# Reading a minibinder's interface with a reverse transcriptase zinc-binding domain-containing protein

The starting design is a 63-residue minibinder that lays its second and third helices against a reverse transcriptase zinc-binding domain-containing protein from Plakobranchidae, or possibly one domain of it.

Target sequence: MGKTGRAMYRHMNSTKPKDDIRSIPRKDQATIFRLRTEHAPLNQHLNRTNPEHPPMCPLCNHQFETVPHLLLHCPNLQDLRKQLLPTAPDINKTLYSNREQLMKTSTYYFMAMGRRAAAQRPLDY

Starting binder: MPIDPREVRKRGLGWLLDGLEFFREQFRLRNPNPSEDDLADDAEADRRIQALIREFLRAAIAA

On binder helix 2, W15, L16, F22 and F23 cover a largely hydrophobic surface around target F110 and M111, while binder R30 lies near target R34. Helix 3 runs from target P25, past M103, to L80 and L84.

All structures here are computed, as is every verdict on binding; nothing is measured. Each mutant is compared with the parent, the best design so far, and edits are always in the binder.

## Along helix 3

What happens when R6Y, on helix 1, is paired with R48A, on helix 3?

Prediction: The pair is predicted to be deleterious. In the parent, binder R6 has no lasting contact with the target, and R48 rests against target M103. Alanine would remove most of that side chain, but the mutant cannot be placed reliably, and neither edit can be singled out.

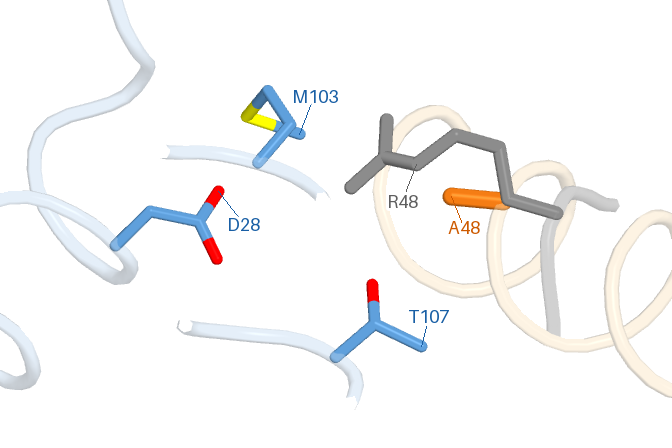
R48A near target D28, M103 and T107, with the old side chain gray, the new one orange and target residues blue. These views use one predicted model apiece and draw its polar contacts as dashes; the text goes by what most predictions agree on, which may be fewer bonds.

What does L52F, one turn farther along helix 3, do?

Prediction: Predicted affinity increases greatly. Leucine touches target L84 and M111; phenylalanine keeps both and also reaches L80, Q83 and T107. The larger ring probably fills the space between these target helices more completely. Nearby packing shifts too: binder F22 gains target Y109, while binder L16 and I49 draw away from target M111. L52F is carried forward.

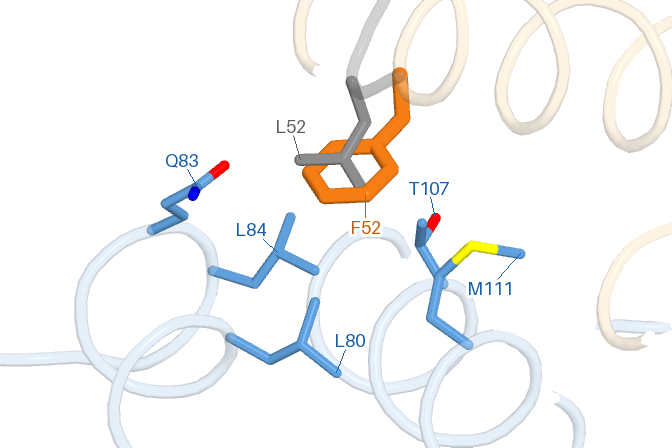
L52F among target L80, Q83, L84, T107 and M111.

How does R48L, exchanging a charge for a hydrocarbon, compare with this parent?

Prediction: It is predicted to destabilize the complex severely. With F52 in place, binder R48 forms a salt bridge with target D28, hydrogen-bonds to T107 and leans on M103. Leucine keeps only the M103 contact, suggesting that packing does not make up for the polar bonds in this mutant.

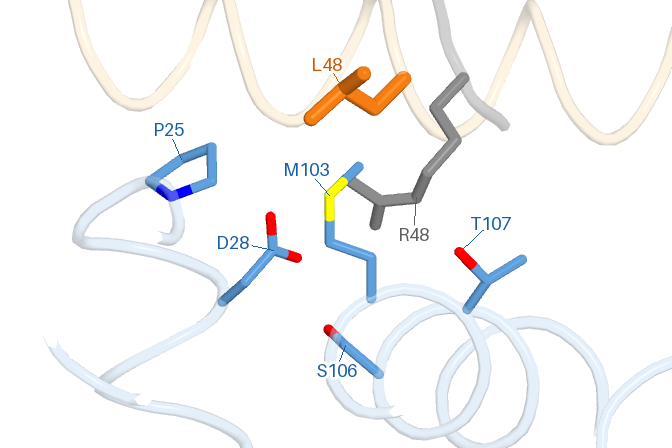
R48L beside target D28, M103 and T107.

What about D41M and I49R together, both on helix 3?

Prediction: Predicted affinity decreases sharply. In the parent, binder D41 touches target P25 and hydrogen-bonds to the backbone of R26, while binder I49 meets target F110. The mutant has no dependable modelled position. Losing the hydrogen bond or putting a charge into hydrophobic packing could each be responsible.

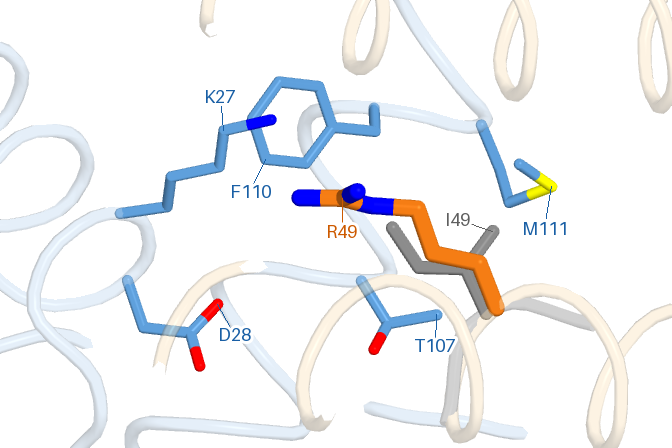
I49R, overlaid on the parent's pose, near target K27, D28, T107, F110 and M111.

Back at position 48, how does R48H fare?

Prediction: The edit is predicted to be deleterious. Histidine retains the contact with target M103 and the hydrogen bond to T107, but loses the salt bridge to D28. The surviving bond may be why it costs less than leucine.

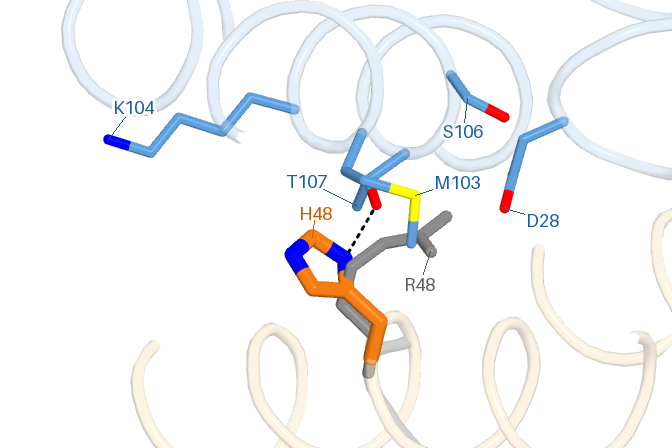
R48H with target D28, M103, K104, S106 and T107.

And R48K, with another positively charged side chain?

Prediction: There is a large decrease in predicted affinity. Lysine touches target M103 but bonds to neither D28 nor T107, and several contacts elsewhere disappear. Charge alone apparently cannot reproduce the reach and hydrogen-bonding geometry of arginine's guanidinium group. The parent keeps R48.

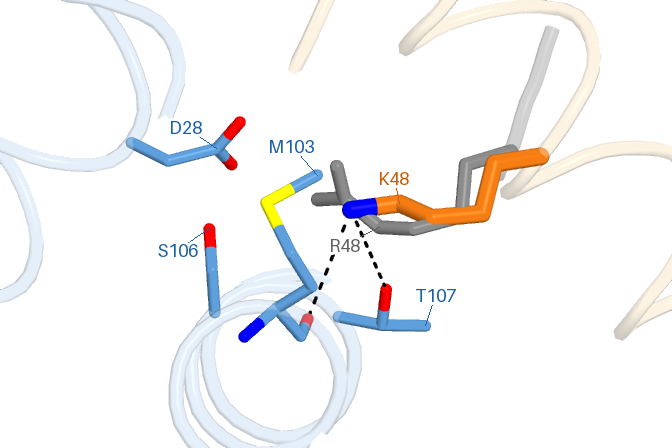
R48K near target D28, M103, S106 and T107.

## Around target K27, R34 and F110

What follows from F23D, which puts an acid on helix 2?

Prediction: The edit is predicted to be strongly deleterious. Binder F23 lies against target K27 and F110. Aspartate forms a salt bridge with that lysine and still touches F110, but offers much less nonpolar surface. The new charge pair probably cannot repay the loss of the ring and the cost of partly burying a carboxylate.

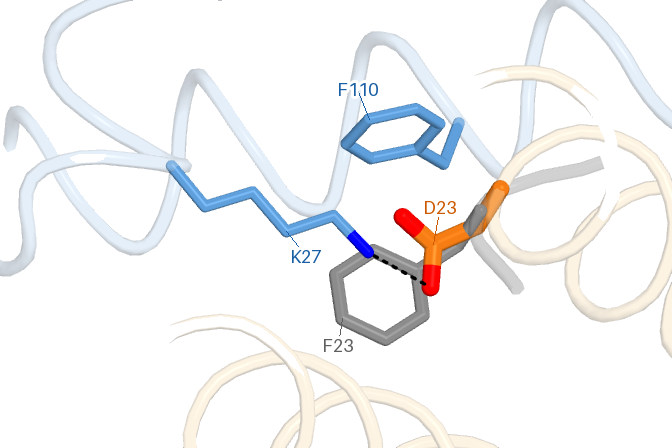
F23D beside target K27 and F110.

How does R30D on helix 2 combine with I49L on helix 3?

Prediction: The combination is predicted to be neutral. Binder R30 sits near the similarly charged target R34, whereas D30 forms salt bridges with both R34 and K27. Binder L49 keeps target F110 and adds T107. Losses may offset these gains: binder F27 leaves target K27 and F110, and binder D38 leaves target R26. This mutant is set aside.

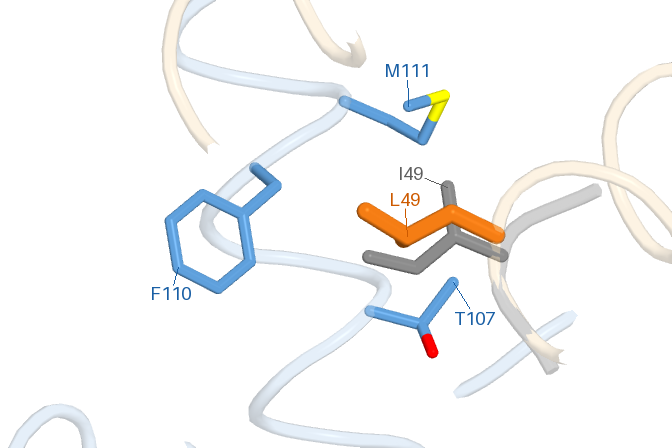
I49L against target T107, F110 and M111.

What if R30D comes with L16M instead, both on helix 2?

Prediction: This pair is predicted to stabilize the complex. Binder L16 only grazes target M111, whereas the longer, flexible methionine settles against it. Binder D30 again replaces a likely repulsion with a salt bridge to target R34. Both changes make chemical sense, but neither is tested alone, so the credit belongs to the pair. Both enter the parent.

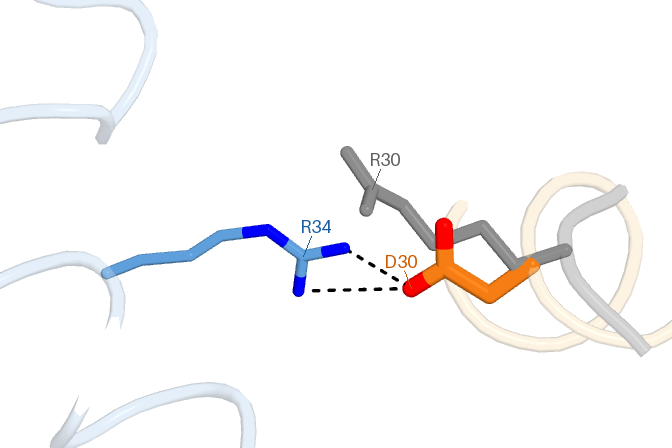
R30D next to target R34.

What do A45V and F56N, on helix 3, do together?

Prediction: Predicted affinity increases. Binder A45 touches target K27, while the bulkier valine meets P25. Binder F56 rests on target Q83, and asparagine turns that contact into a hydrogen bond between amides. Elsewhere, binder D30 gains a salt bridge to target K27, and binder D41 bonds to that lysine's backbone. The benefit may come from either edit or from these wider adjustments. Both edits are kept.

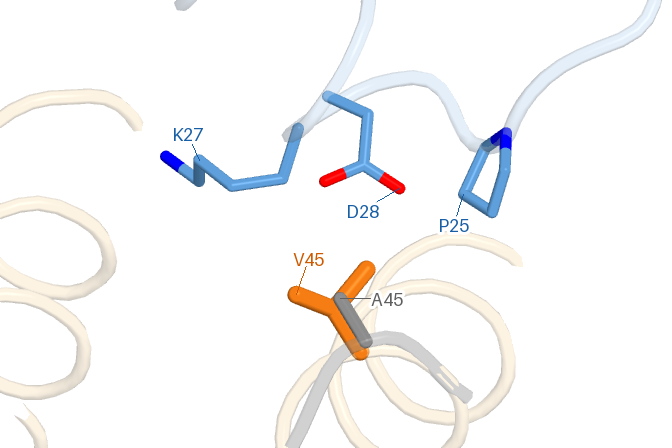
A45V near target P25, K27 and D28.

What is the effect of G19Y, in helix 2?

Prediction: It is predicted to destabilize the complex greatly. Glycine just brushes target F110, M111 and G114. Tyrosine makes fuller contact with F110, M113 and G114, but binder D18 loses target G114, and binder F22 loses target Y109 and F110. The ring seems to act as a wedge where glycine lets the helices approach closely.

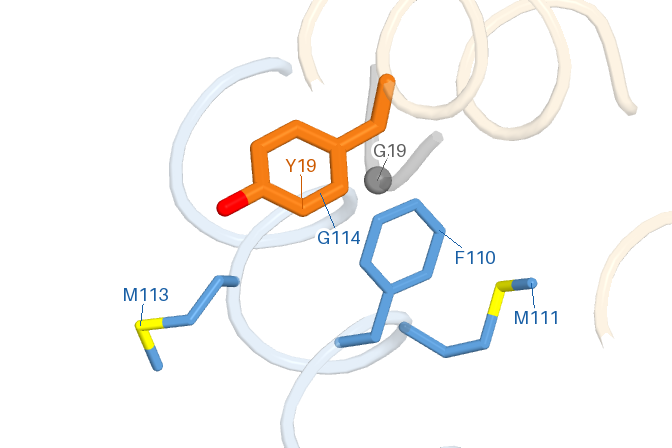
G19Y facing target F110, M111, M113 and G114.

How does I49L behave on its own?

Prediction: Predicted affinity is essentially unchanged. Isoleucine touches target F110; leucine adds T107 and M111, and binder I53 also reaches target M111. The extra contacts bring no clear gain, suggesting that either of these equally sized hydrophobic residues serves. I49 stays.

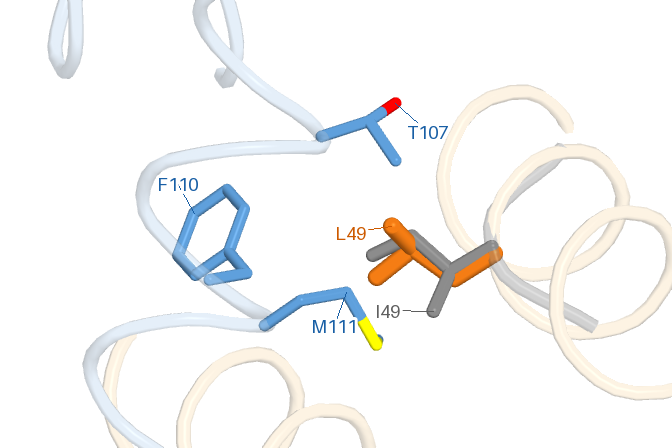
I49L alongside target T107, F110 and M111.

## The middle of helix 3 and its surroundings

What does shortening a side chain with R47A do?

Prediction: The edit is predicted to be neutral. Neither arginine nor alanine holds a contact with the target here, so position 47 probably contributes little, despite lying next to binder R48. The parent is retained.

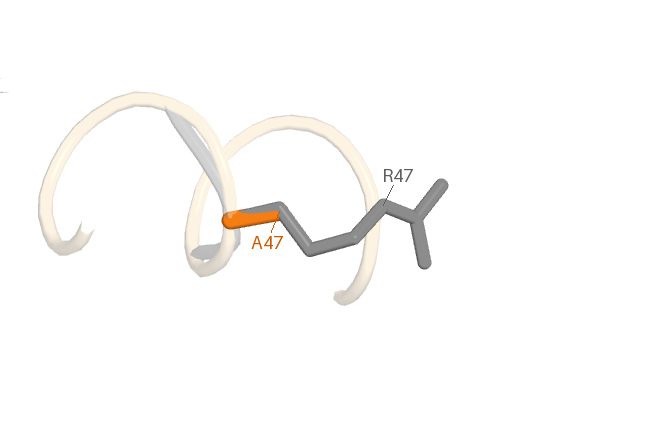
R47A, with no target residue close enough to be drawn.

And the opposite exchange a turn away, A51R?

Prediction: Predicted affinity holds about level. Neither side chain engages the target consistently, and the added charge appears to find no partner. A51 remains.

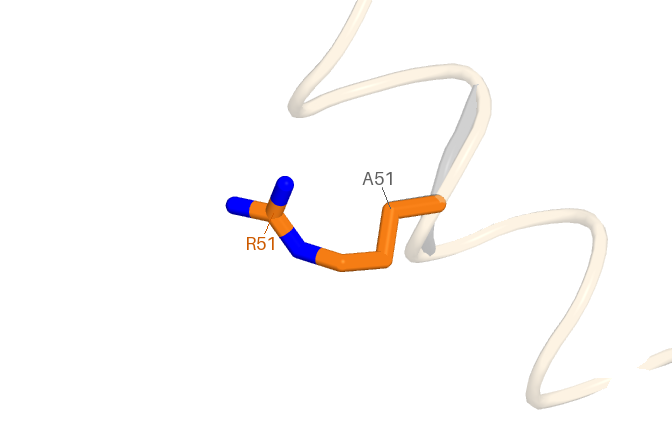
A51R, with no target residue near enough to show.

What happens with R48G and F52W, one smaller side chain and one larger?

Prediction: The mutant is predicted to be highly deleterious. Binder W52 touches the same target residues as F52. Glycine, however, gives up all that R48 does in this parent: the salt bridge to target D28, packing against M103, and hydrogen bonds to T107 and the M103 backbone. It may also loosen the helix. These losses are a plausible cause, but a poor tryptophan fit cannot be excluded.

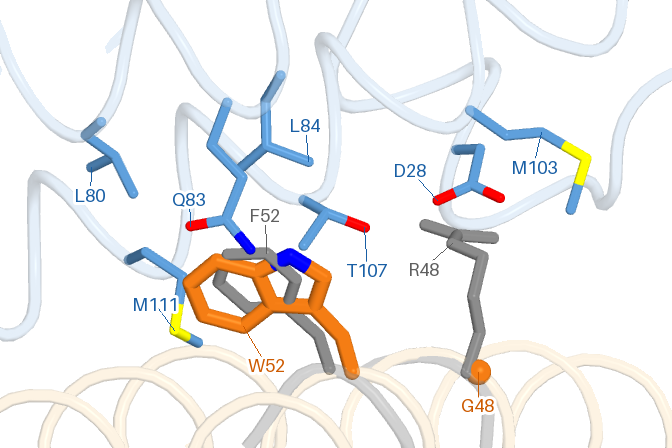
R48G and F52W with target D28, L80, Q83, L84, M103, T107 and M111.

Across on helix 2, how do F22Y and F27M fare?

Prediction: Together they are predicted to be neutral. Binder Y22 preserves the ring's contacts with target Y109, F110 and M113 and adds a hydrogen bond to Y109. Binder M27, like F27, lies against target K27. Similar packing probably accounts for the similar result, and neither edit is adopted.

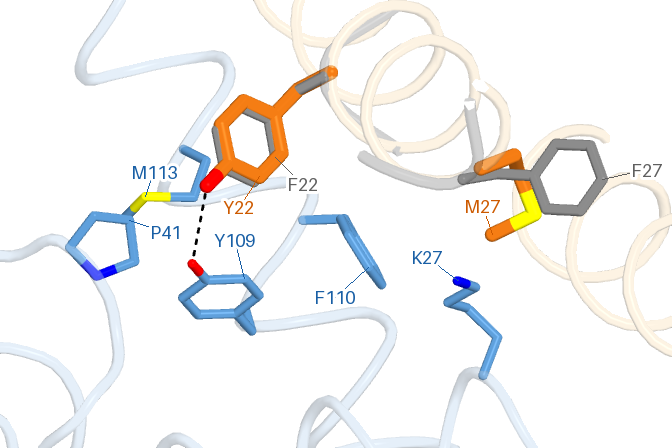
F22Y and F27M near target K27, P41, Y109, F110 and M113.

What comes of pairing D42W with R48N on helix 3?

Prediction: Predicted affinity stays about the same. Binder position 42 only skims target K27 with either residue. Binder N48 scarcely reaches target M103 and makes none of arginine's polar bonds. The contacts do not explain why that loss is tolerated here, so those bonds cannot be called indispensable in every setting. The parent is unchanged.

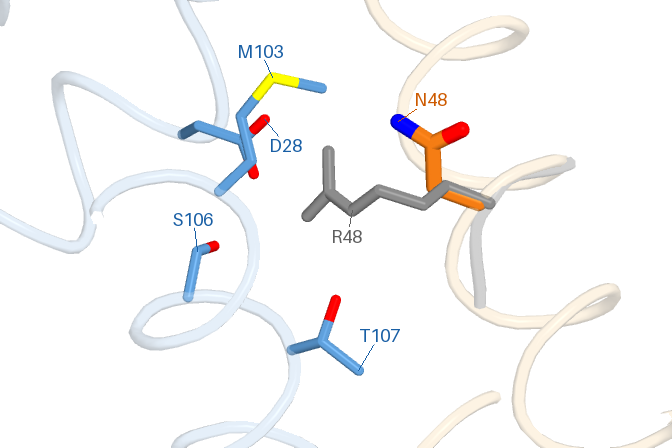
R48N beside target D28, M103, S106 and T107.

## The whole interface

The best design carries L16M, R30D, A45V, L52F and F56N. Its predicted affinity is far higher than the starting design's, and its interface is modelled with confidence.

Final binder: MPIDPREVRKRGLGWMLDGLEFFREQFRLDNPNPSEDDLADDAEVDRRIQAFIRENLRAAIAA

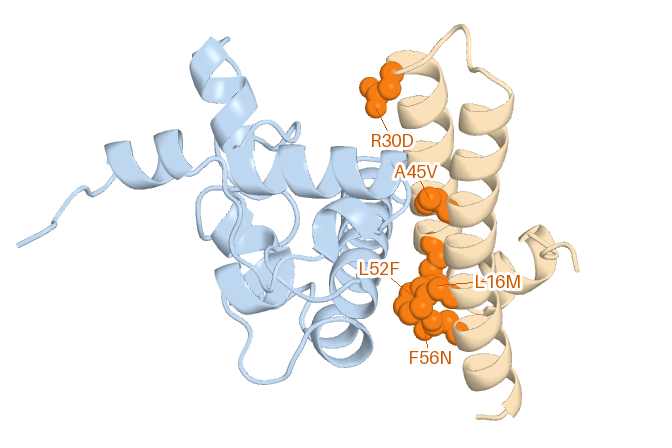
The final complex, with the target pale blue, the binder pale orange and side chains that differ from the start as orange spheres.

What does this target want from a binder? The predictions favor a hydrophobic center, most clearly phenylalanine at binder position 52, spanning target L80, Q83, L84, T107 and M111. Binder W15, M16, F22, F23 and I49 extend the packing around target F110 and M111, with glycine at 19 leaving room for a close approach. Leucine is tolerated at 49, as is Y22 paired with M27.

Around that center, the predictions favor matched polar groups. Arginine at binder 48 engages target D28, M103 and T107, and outperforms every single replacement tried, although asparagine paired with W42 is comparable. Binder D30 faces target K27 and R34, and binder D41 bonds to the target backbone at R26 and K27. Binder V45 covers target P25, and binder N56 bonds to target Q83. Support for these last four positions, and for M16, comes only from paired edits.

The predictions disfavor a bulky ring at binder 19, an acid at 23, and the combination of D41M with I49R, while positions 47 and 51 accept the changes tried. An added contact or salt bridge does not by itself raise predicted affinity, so weigh it against the packing it displaces.